Researcher: This site mixes acidic side chains with a pair of arginines and stretches of nonpolar surface, so a binder must accommodate charge and grease side by side. The target is a Gemmata protein containing an MpsC domain (Na+-translocating membrane potential-generating system), and the binder is a nanobody, numbered sequentially along its chain.

Target sequence: MDVFRFVKRAMKSNDPTRRYMLVTGDGTRAGDIEVIPPAHGTVRLDVVLRPVLSDAAREDALNTTRRFLDELAGGWGVQLDEESGASGLEEQPDGNFRVQIEYRAI

Starting nanobody: QVQLQESGGGLVQAGGSLRLSCAASGTTVSRYSMGWYRQAPGKEREFVATIRVNGRTRYADSVKGRFTISRDNAKNTVYLQMNSLKPEDTAVYYCAVIRFYPRFKTYWGQGTQVTVSS

In silico complex, binder last:
Amino acid sequence: MDVFRFVKRAMKSNDPTRRYMLVTGDGTRAGDIEVIPPAHGTVRLDVVLRPVLSDAAREDALNTTRRFLDELAGGWGVQLDEESGASGLEEQPDGNFRVQIEYRAI
Amino acid sequence: QVQLQESGGGLVQAGGSLRLSCAASGTTVSRYSMGWYRQAPGKEREFVATIRVNGRTRYADSVKGRFTISRDNAKNTVYLQMNSLKPEDTAVYYCAVIRFYPRFKTYWGQGTQVTVSS
């Protein structure tokens, strides 16, 4: 099981999106995460994972990201429930894998 | 529990067409990305097509222009229209959905055999 860390990126002006770089325990950049805080009862998550990750590591990264998102949600005073919509895990032209998820916030 | 059941496979001559169906229960095809994958004997399962919640589609380069993914929300069913079939399309075809709550997990159907003869 890979260990992942989230390194917060600087906020952009007039943009509530929270951005994090996903890094493995050995310091390798594994991906990027964008989170839009609750709006209209949903939280949106956009994850891009680099091709260096094996299939199992991608699954671990996604599950670790969900746990991290639960912590963020607590700070916003909400609890995340089941996804209300999601893309598949889509291979991009550059070899990255992307998934977009909306969670119901309650 | 999520269940996916593929149908519509069979034997077809090269240049022919087939339409596969994936009937879903325990999940809603309009709320999650649905996909088709295939696996030829001795090979790894490979991506064929996806349809996103917003209706956008994506295809493997090997099938672009020949295959079309679609869905019928009222029937909770996803389709793969396969035209201009080639012997290289011979495989077991699987429908899939990826769920992210409580954990990331891919749900697969049992598969339907497609055989394209020359």
């Amino acid at each position: 099981m890979d260990v992942f860390r989230f390194v917060k990126r600087a906020m952009k002006s007039n943009d509530p999106t929270r951005r994090y770089m996903l890094v493995t325990g050995d310091g390798t950049r594994a991906g990027d995460i964008e989170v839009i805080p609750p709006a209209h009862g949903t939280v949106r998550l956009d994850v891009v994972l680099r091709p260096v990750l094996s299939d199992a590591a991608r699954e671990d990264a996604l599950n670790t990201t969900r746990r991290f998102l639960d912590e963020l949600a607590g700070g916003w005073g909400v609890q995340l429930d089941e996804e209300s919509g999601a893309s598949g895990l889509e291979e991009q032209p550059d070899g990255n894998f992307r998934v977009q998820i909306e969670y119901r916030a309650i | 529990q999520v269940q996916l059941q593929e149908s519509g496979g069979g034997l077809v001559q090269a240049g022919g067409s087939l339409r596969l169906s994936c009937a879903a229960s325990g999940t809603t095809v309009s709320r999650y990305s649905m996909g088709w994958y295939r696996q030829a004997p001795g090979k790894e399962r490979e991506f064929v097509a996806t349809i996103r919640v917003n209706g956008r589609t994506r295809y493997a380069d090997s099938v672009k222009g020949r295959f079309t993914i679609s869905r019928d929300n009222a029937k909770n069913t996803v389709y793969l229209q396969m035209n201009s079939l080639k012997p290289e399309d011979t495989a077991v075809y699987y429908c899939a959905v990826i769920r992210f709550y409580p954990r990331f997990k891919t749900y697969w159907g049992q598969g339907t055999q497609v055989t394209v003869s020359s």

Modeller: All the structures and binding changes here are computed, and none is measured. Each variant is compared with the reference, the best design up to that point.

Researcher: Take R52→Y, I98→K and Y101→V together. In CDR2, R52 touches target S87, salt-bridges to E90 and hydrogen-bonds to Q100. In CDR3, I98 rests on target G88 and L89, while Y101 meets R66, D81 and E82 and makes a backbone hydrogen bond to E83. Better or worse?

Modeller: Worse; predicted binding drops. The variant cannot be placed reliably on the target. Losing a salt bridge, putting a charge against leucine and shrinking an aromatic could each contribute.

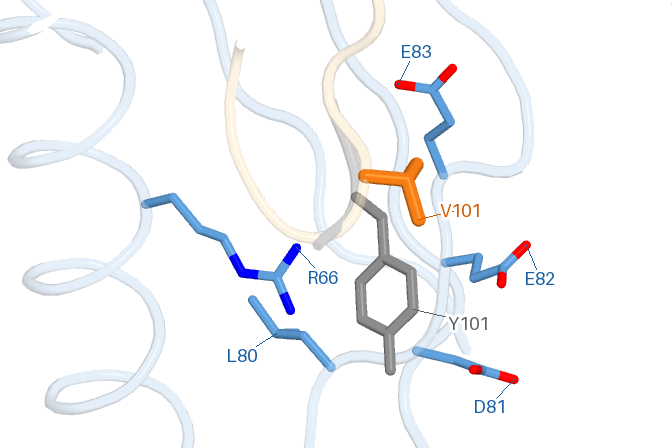
Y101→V near target R66 and L80 to E83, with the old side chain gray, the new one orange and target residues blue. Here and below, any dashes link polar atoms that lie close in one sampled model; the text goes by what most predictions agree on, which may be fewer bonds.

Researcher: What is the verdict on S33→R, Y101→F and F104→V? S33 in CDR1 sits against target S87, Y101 is as before, and F104 in CDR3 lies on the target helix at E59 and L62, with a backbone hydrogen bond to N63.

Modeller: Detrimental, by prediction, and the pose is uncertain. Arginine may crowd the space serine fills, or valine may cover too little helix, but the three mutations can't be separated.

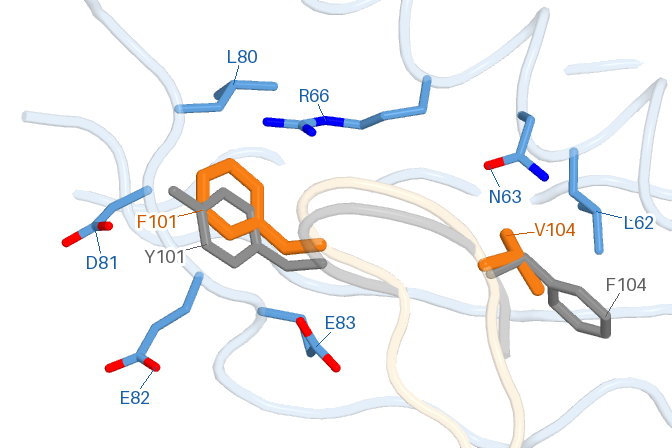
Y101→F and F104→V with target L62, N63, R66 and L80 to E83.

Researcher: Y32 in CDR1 leans on target E83. Does Y32→K give better affinity?

Modeller: No, poorer predicted affinity, with no dependable pose. Lysine beside glutamate sounds attractive, but positive charge alone apparently doesn't replace tyrosine's broad, flat contact.

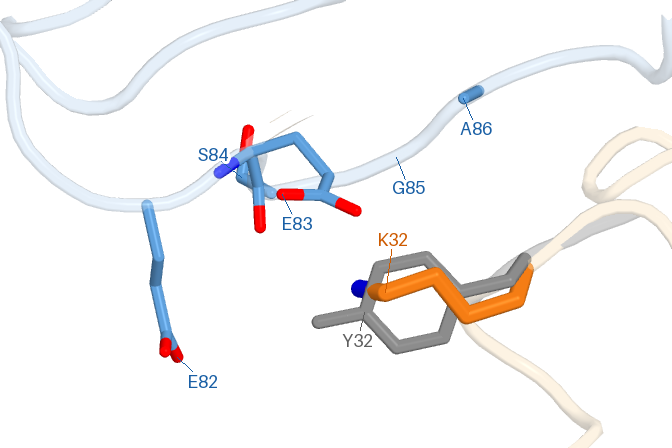
Y32→K laid onto the reference pose, beside target E82 to A86.

Researcher: Do Y32→N, F100→L and Y101→F together reduce binding? Y32 and Y101 both contact target E83. F100 in CDR3 nestles among target E83, A86, V99, I101 and Y103, with backbone hydrogen bonds to E83 and Y103.

Modeller: Yes, they reduce predicted binding, and no trustworthy complex emerges. Two aromatic rings disappear, so lost contact area is plausible, though no single mutation can be blamed.

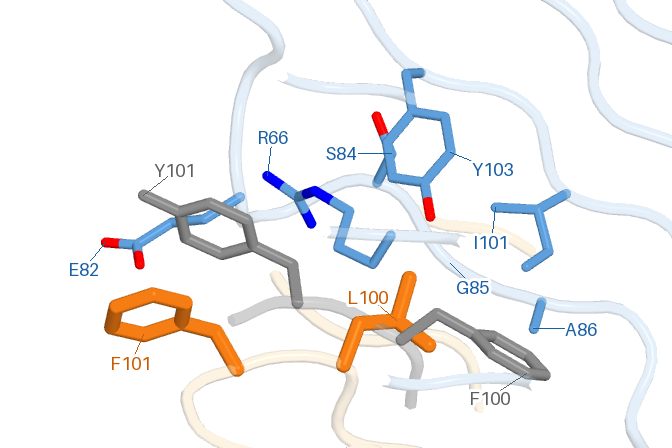
F100→L and Y101→F with target R66, E82, A86, I101 and Y103.

Researcher: What happens with F104→R, replacing the ring that lies on target E59 and L62?

Modeller: Modelled binding decreases, and the binder's placement becomes unclear. Arginine could in principle pair with target E59, but the neighbouring L62 probably wants a nonpolar partner.

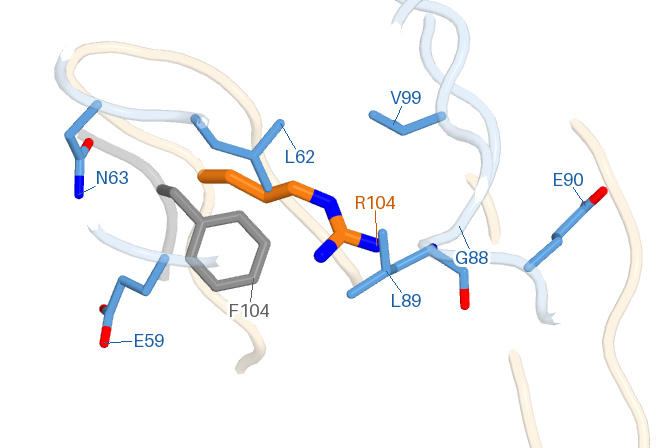
F104→R laid onto the reference pose, near target E59, L62, N63 and L89.

Researcher: R58 in CDR2 hydrogen-bonds to the backbone of target E91. Is R58→Y worth synthesizing for tighter binding?

Modeller: Yes, likely worth it: predicted binding improves, and this becomes the reference. Y58 lies against target E90. Elsewhere, binder R99 loses its salt bridge to target E83, and binder Y101 its backbone bond to that residue. A ring resting on the target strand seems to outweigh those polar contacts.

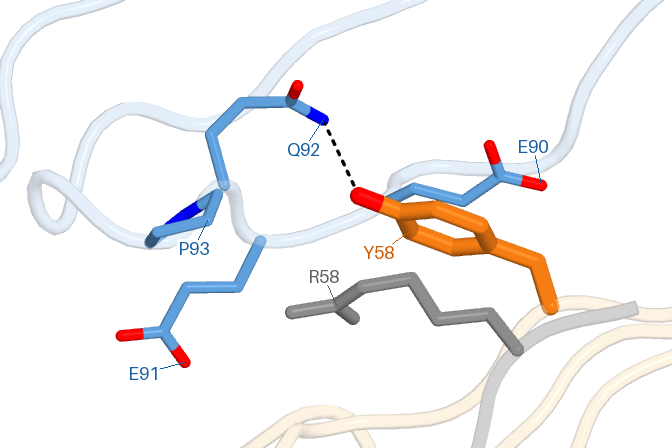
R58→Y beside target E90, E91, Q92 and P93.

Researcher: With Y58 in place, R52 still touches target S87 and pairs with E90. Does R52→L bind better or worse?

Modeller: Far worse, in the prediction, leaving no convincing pose. Leucine can neither balance the glutamate's charge nor hydrogen-bond through its side chain, which suggests the salt bridge matters.

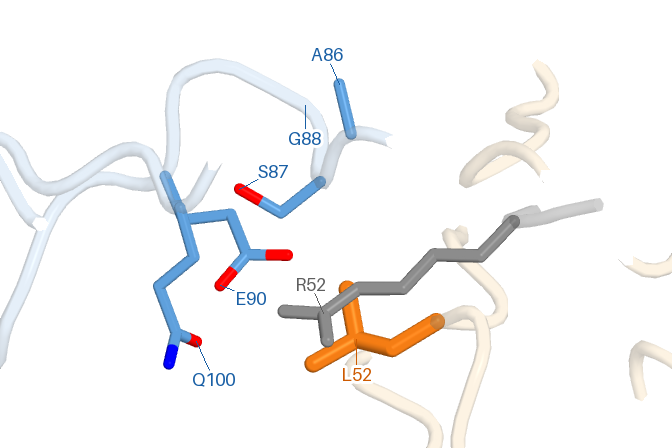
R52→L near target S87, E90 and Q100.

Researcher: And the verdict on R52→H, at that same contact with target S87 and E90?

Modeller: Strongly detrimental to computed binding, again without a settled pose. Histidine is polar, but short and mostly uncharged at neutral pH. The position seems to need arginine's reach and charge.

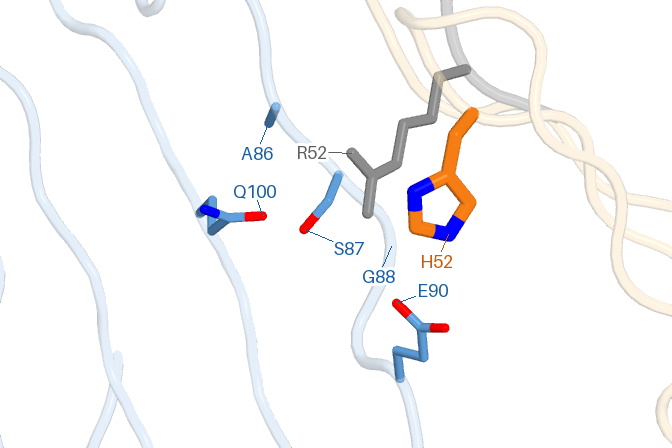
R52→H near target S87, E90 and Q100.

Researcher: Do Y58→S, I98→L and K105→L give better affinity? Y58 covers target E90, I98 meets G88 and L89, and K105 in CDR3 only grazes E59.

Modeller: No, much poorer predicted affinity, and the docking is unresolved. Removing the helpful ring at 58 is one suspect, but the other mutations may share the cost.

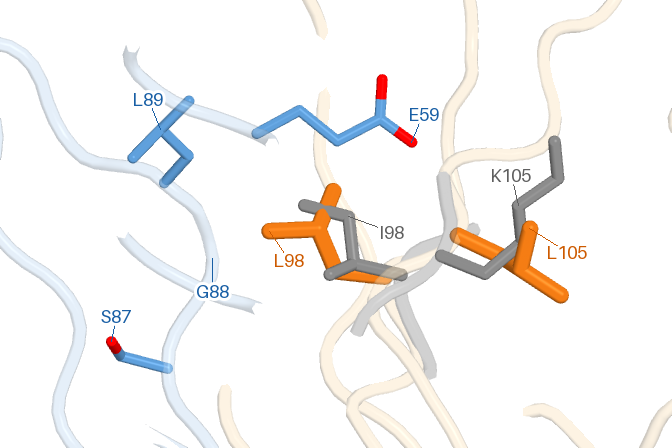
I98→L and K105→L with target E59, S87, G88 and L89.

Researcher: R31 in CDR1 forms a salt bridge with target E82. Does R31→A reduce binding?

Modeller: Yes, predicted binding falls. A31 makes no lasting contact. Binder R99 and Y101 recover their bonds to target E83, but that apparently doesn't make up for losing the charge partner of E82.

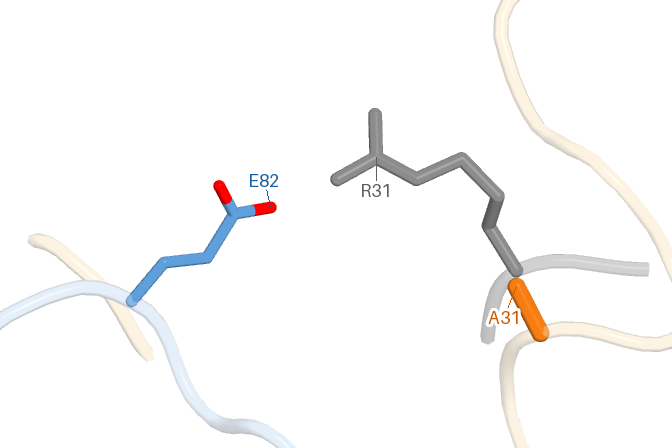
R31→A beside target E82.

Researcher: T106 in CDR3 just brushes target E59. What happens if I introduce T106→R?

Modeller: Modelled binding decreases sharply, and no reliable pose remains. So light a contact doesn't explain so large a loss. The longer side chain might disturb the base of the loop.

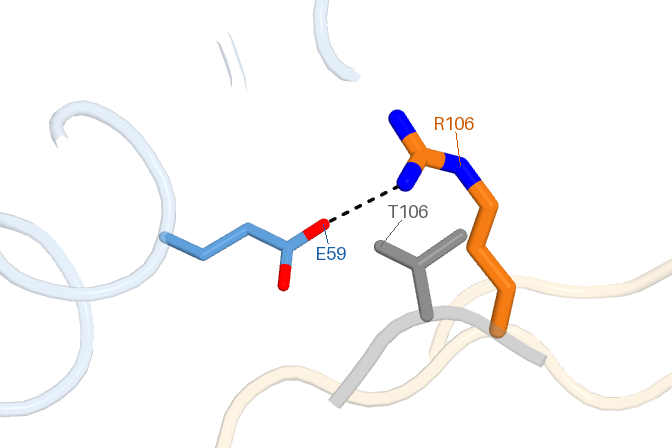
T106→R beside target E59.

Researcher: Is a variant with R52→D, I98→D and K105→D worth making? R52 pairs with target E90, I98 sits on G88 and L89, and K105 skims E59.

Modeller: No, it is predicted to bind far worse, and its position on the target is doubtful. Two new carboxylates would likely face glutamates and the third a nonpolar patch, so repulsion and the cost of shedding water could both count.

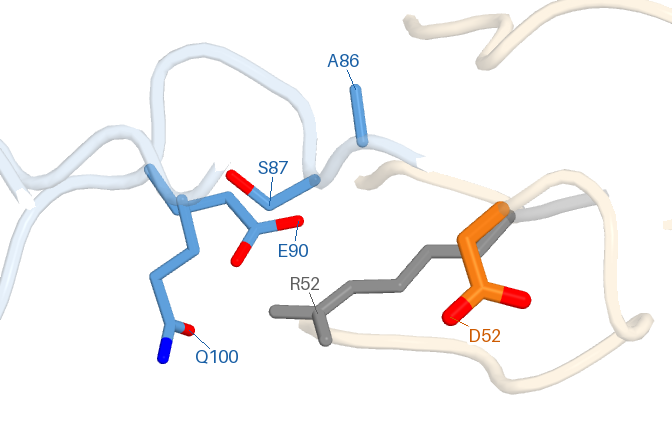
R52→D laid onto the reference pose, near target A86, S87, E90 and Q100.

Researcher: I'm deciding whether to order I98→F alone, where isoleucine contacts target G88 and L89. Better or worse?

Modeller: Much better; predicted binding improves greatly, and the reference now carries F98 with Y58. The partners are still target G88 and L89. Glycine leaves its backbone exposed, and a flat ring probably covers that surface and the adjoining leucine more fully than a branched side chain can.

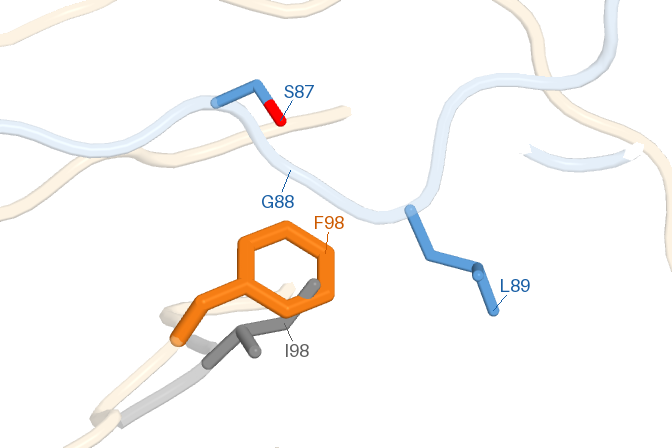
I98→F against target S87, G88 and L89.

Researcher: What is the verdict on Y58→G, F98→M and R99→L? Y58 lies on target E90, F98 on G88 and L89, and R99 in CDR3 now has only a glancing contact with E83.

Modeller: Heavily detrimental to predicted binding, with no well-defined complex. Both rings that brought gains are removed, which could account for it, though the share of R99→L is unknown.

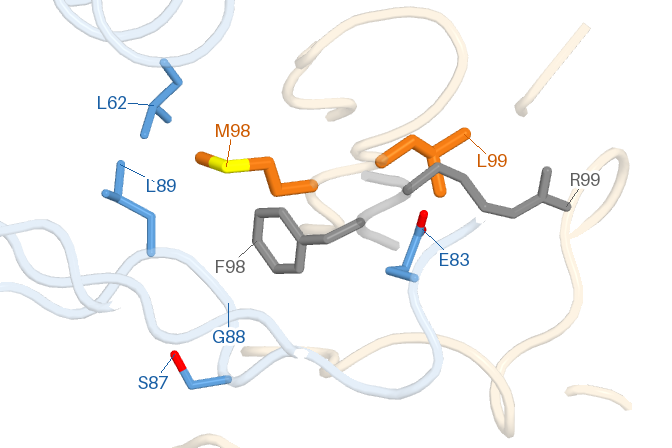
F98→M and R99→L with target L62, E83, S87, G88 and L89.

Researcher: F104 still rests on target E59 and L62, with its backbone bonded to N63. Does F104→N give better affinity?

Modeller: No, far poorer computed affinity, and the pose is unreliable. Asparagine could keep the backbone bond, so the loss likely lies in the side chain. With the valine and arginine variants, this points to a large hydrophobic group against target L62.

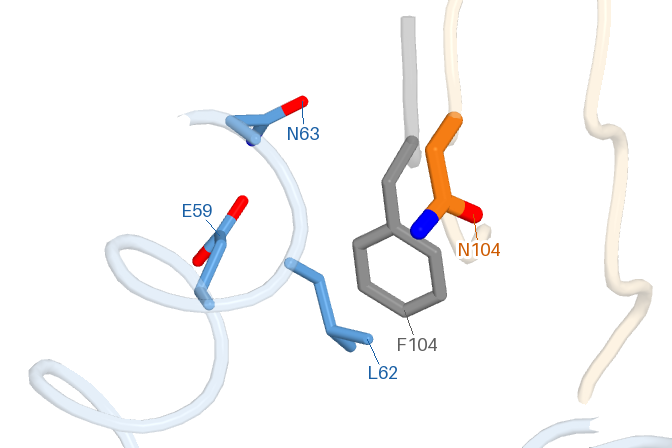
F104→N laid onto the reference pose, beside target E59, L62 and N63.

Researcher: Do Y32→R, Y101→F and R103→W reduce binding? Y32 now hydrogen-bonds to target E82 and touches E83. Y101 meets target D81 and E82, with a backbone bond to E83. R103 in CDR3 hardly reaches target N63 and R66.

Modeller: No, they increase predicted binding, and all three join the reference. R32 forms salt bridges with target E82 and E83. F101 lies against target L80, D81, E82 and Y103, and W103 against N63, R66 and R67. Binder F100 loses its backbone bond to target E83.

Arginine's flat, forked tip may span the two acids as lysine could not, and tryptophan may suit the target's arginines better than another positive charge. No mutation is isolated here, however, and Y101→F also appears in two losing variants.

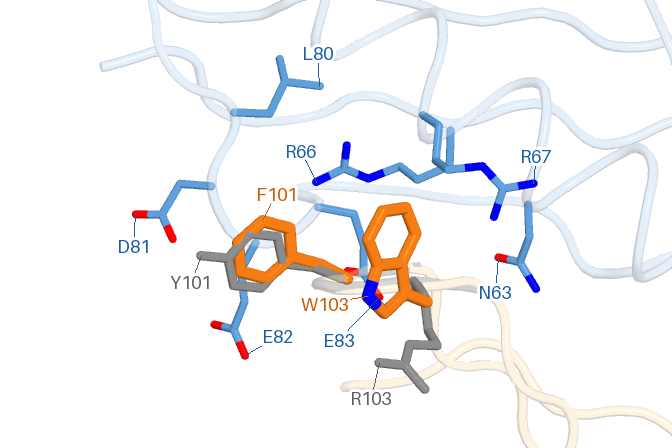
Y101→F and R103→W with target N63, R66, R67 and L80 to E83.

Researcher: What happens with F100→A? The ring sits among target E83, A86, V99, I101 and Y103, and its backbone bonds to Y103.

Modeller: Predicted binding decreases. A100 keeps target E83, I101 and Y103 and regains the backbone bond to E83, but loses A86 and V99. Elsewhere, binder F101 also gains a backbone bond to target E83, F104 shifts from target E59 toward N63 and R66, F98 leaves target L89, and S33 loses its bond to target A86. The ring seems both to fill a hydrophobic hollow and to position its neighbours.

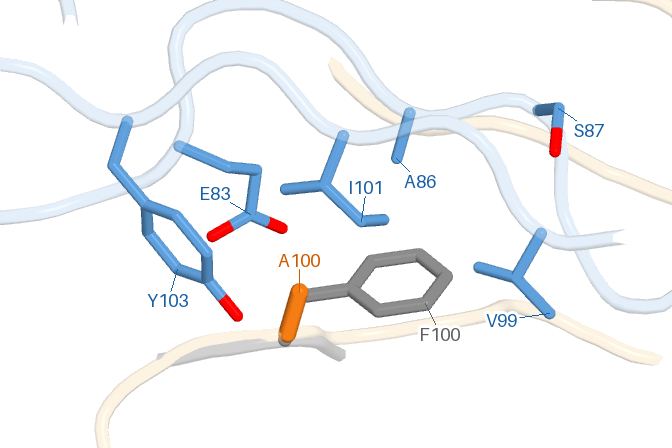
F100→A among target E83, A86, V99, I101 and Y103.

Researcher: N54 in CDR2 has no persistent contact with the target. Is N54→D worth synthesizing?

Modeller: Probably not; predicted binding looks unchanged, and the reference keeps N54. D54 makes no consistent contact either, so its charge is presumably too distant to matter.

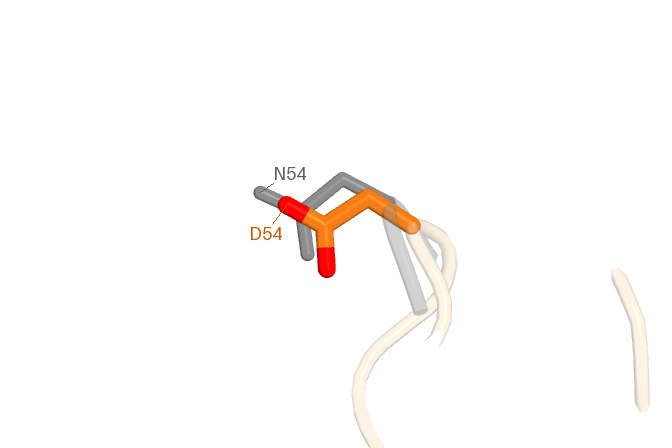
N54→D, with no target residue close enough to be drawn.

Researcher: Which design comes out best overall?

Modeller: The one carrying Y32→R, R58→Y, I98→F, Y101→F and R103→W. It is predicted to bind far better than the start, with a confidently modelled interface.

Final nanobody: QVQLQESGGGLVQAGGSLRLSCAASGTTVSRRSMGWYRQAPGKEREFVATIRVNGRTYYADSVKGRFTISRDNAKNTVYLQMNSLKPEDTAVYYCAVFRFFPWFKTYWGQGTQVTVSS

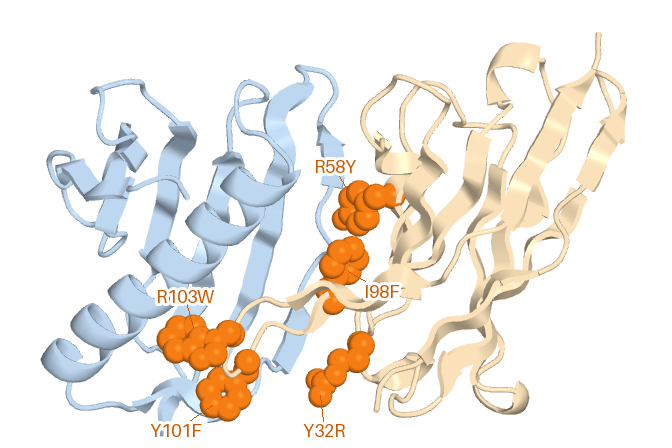
The whole final complex, with the target pale blue, the binder pale orange and the side chains that differ from the start as orange spheres.

Researcher: So what does this target want from a binder?

Modeller: The predictions favor an aromatic CDR3: F98 over target G88 and L89, F100 in the hollow by target V99, I101 and Y103, and F104 on target L62. They also favor R52 paired with target E90, with Y58 lying against the same glutamate. Target E82 seems to want an arginine, supplied earlier by R31 and in the final model by R32, which also reaches E83. R32, F101 and W103 are supported only as a set.

The predictions argue against shrinking the rings at binder positions 100 and 104, replacing R52, or placing acids opposite the target's glutamates. They also discourage adding positive charge merely because an acid is near, since lysine at 32 and arginine at 104 or 106 all lower modelled binding.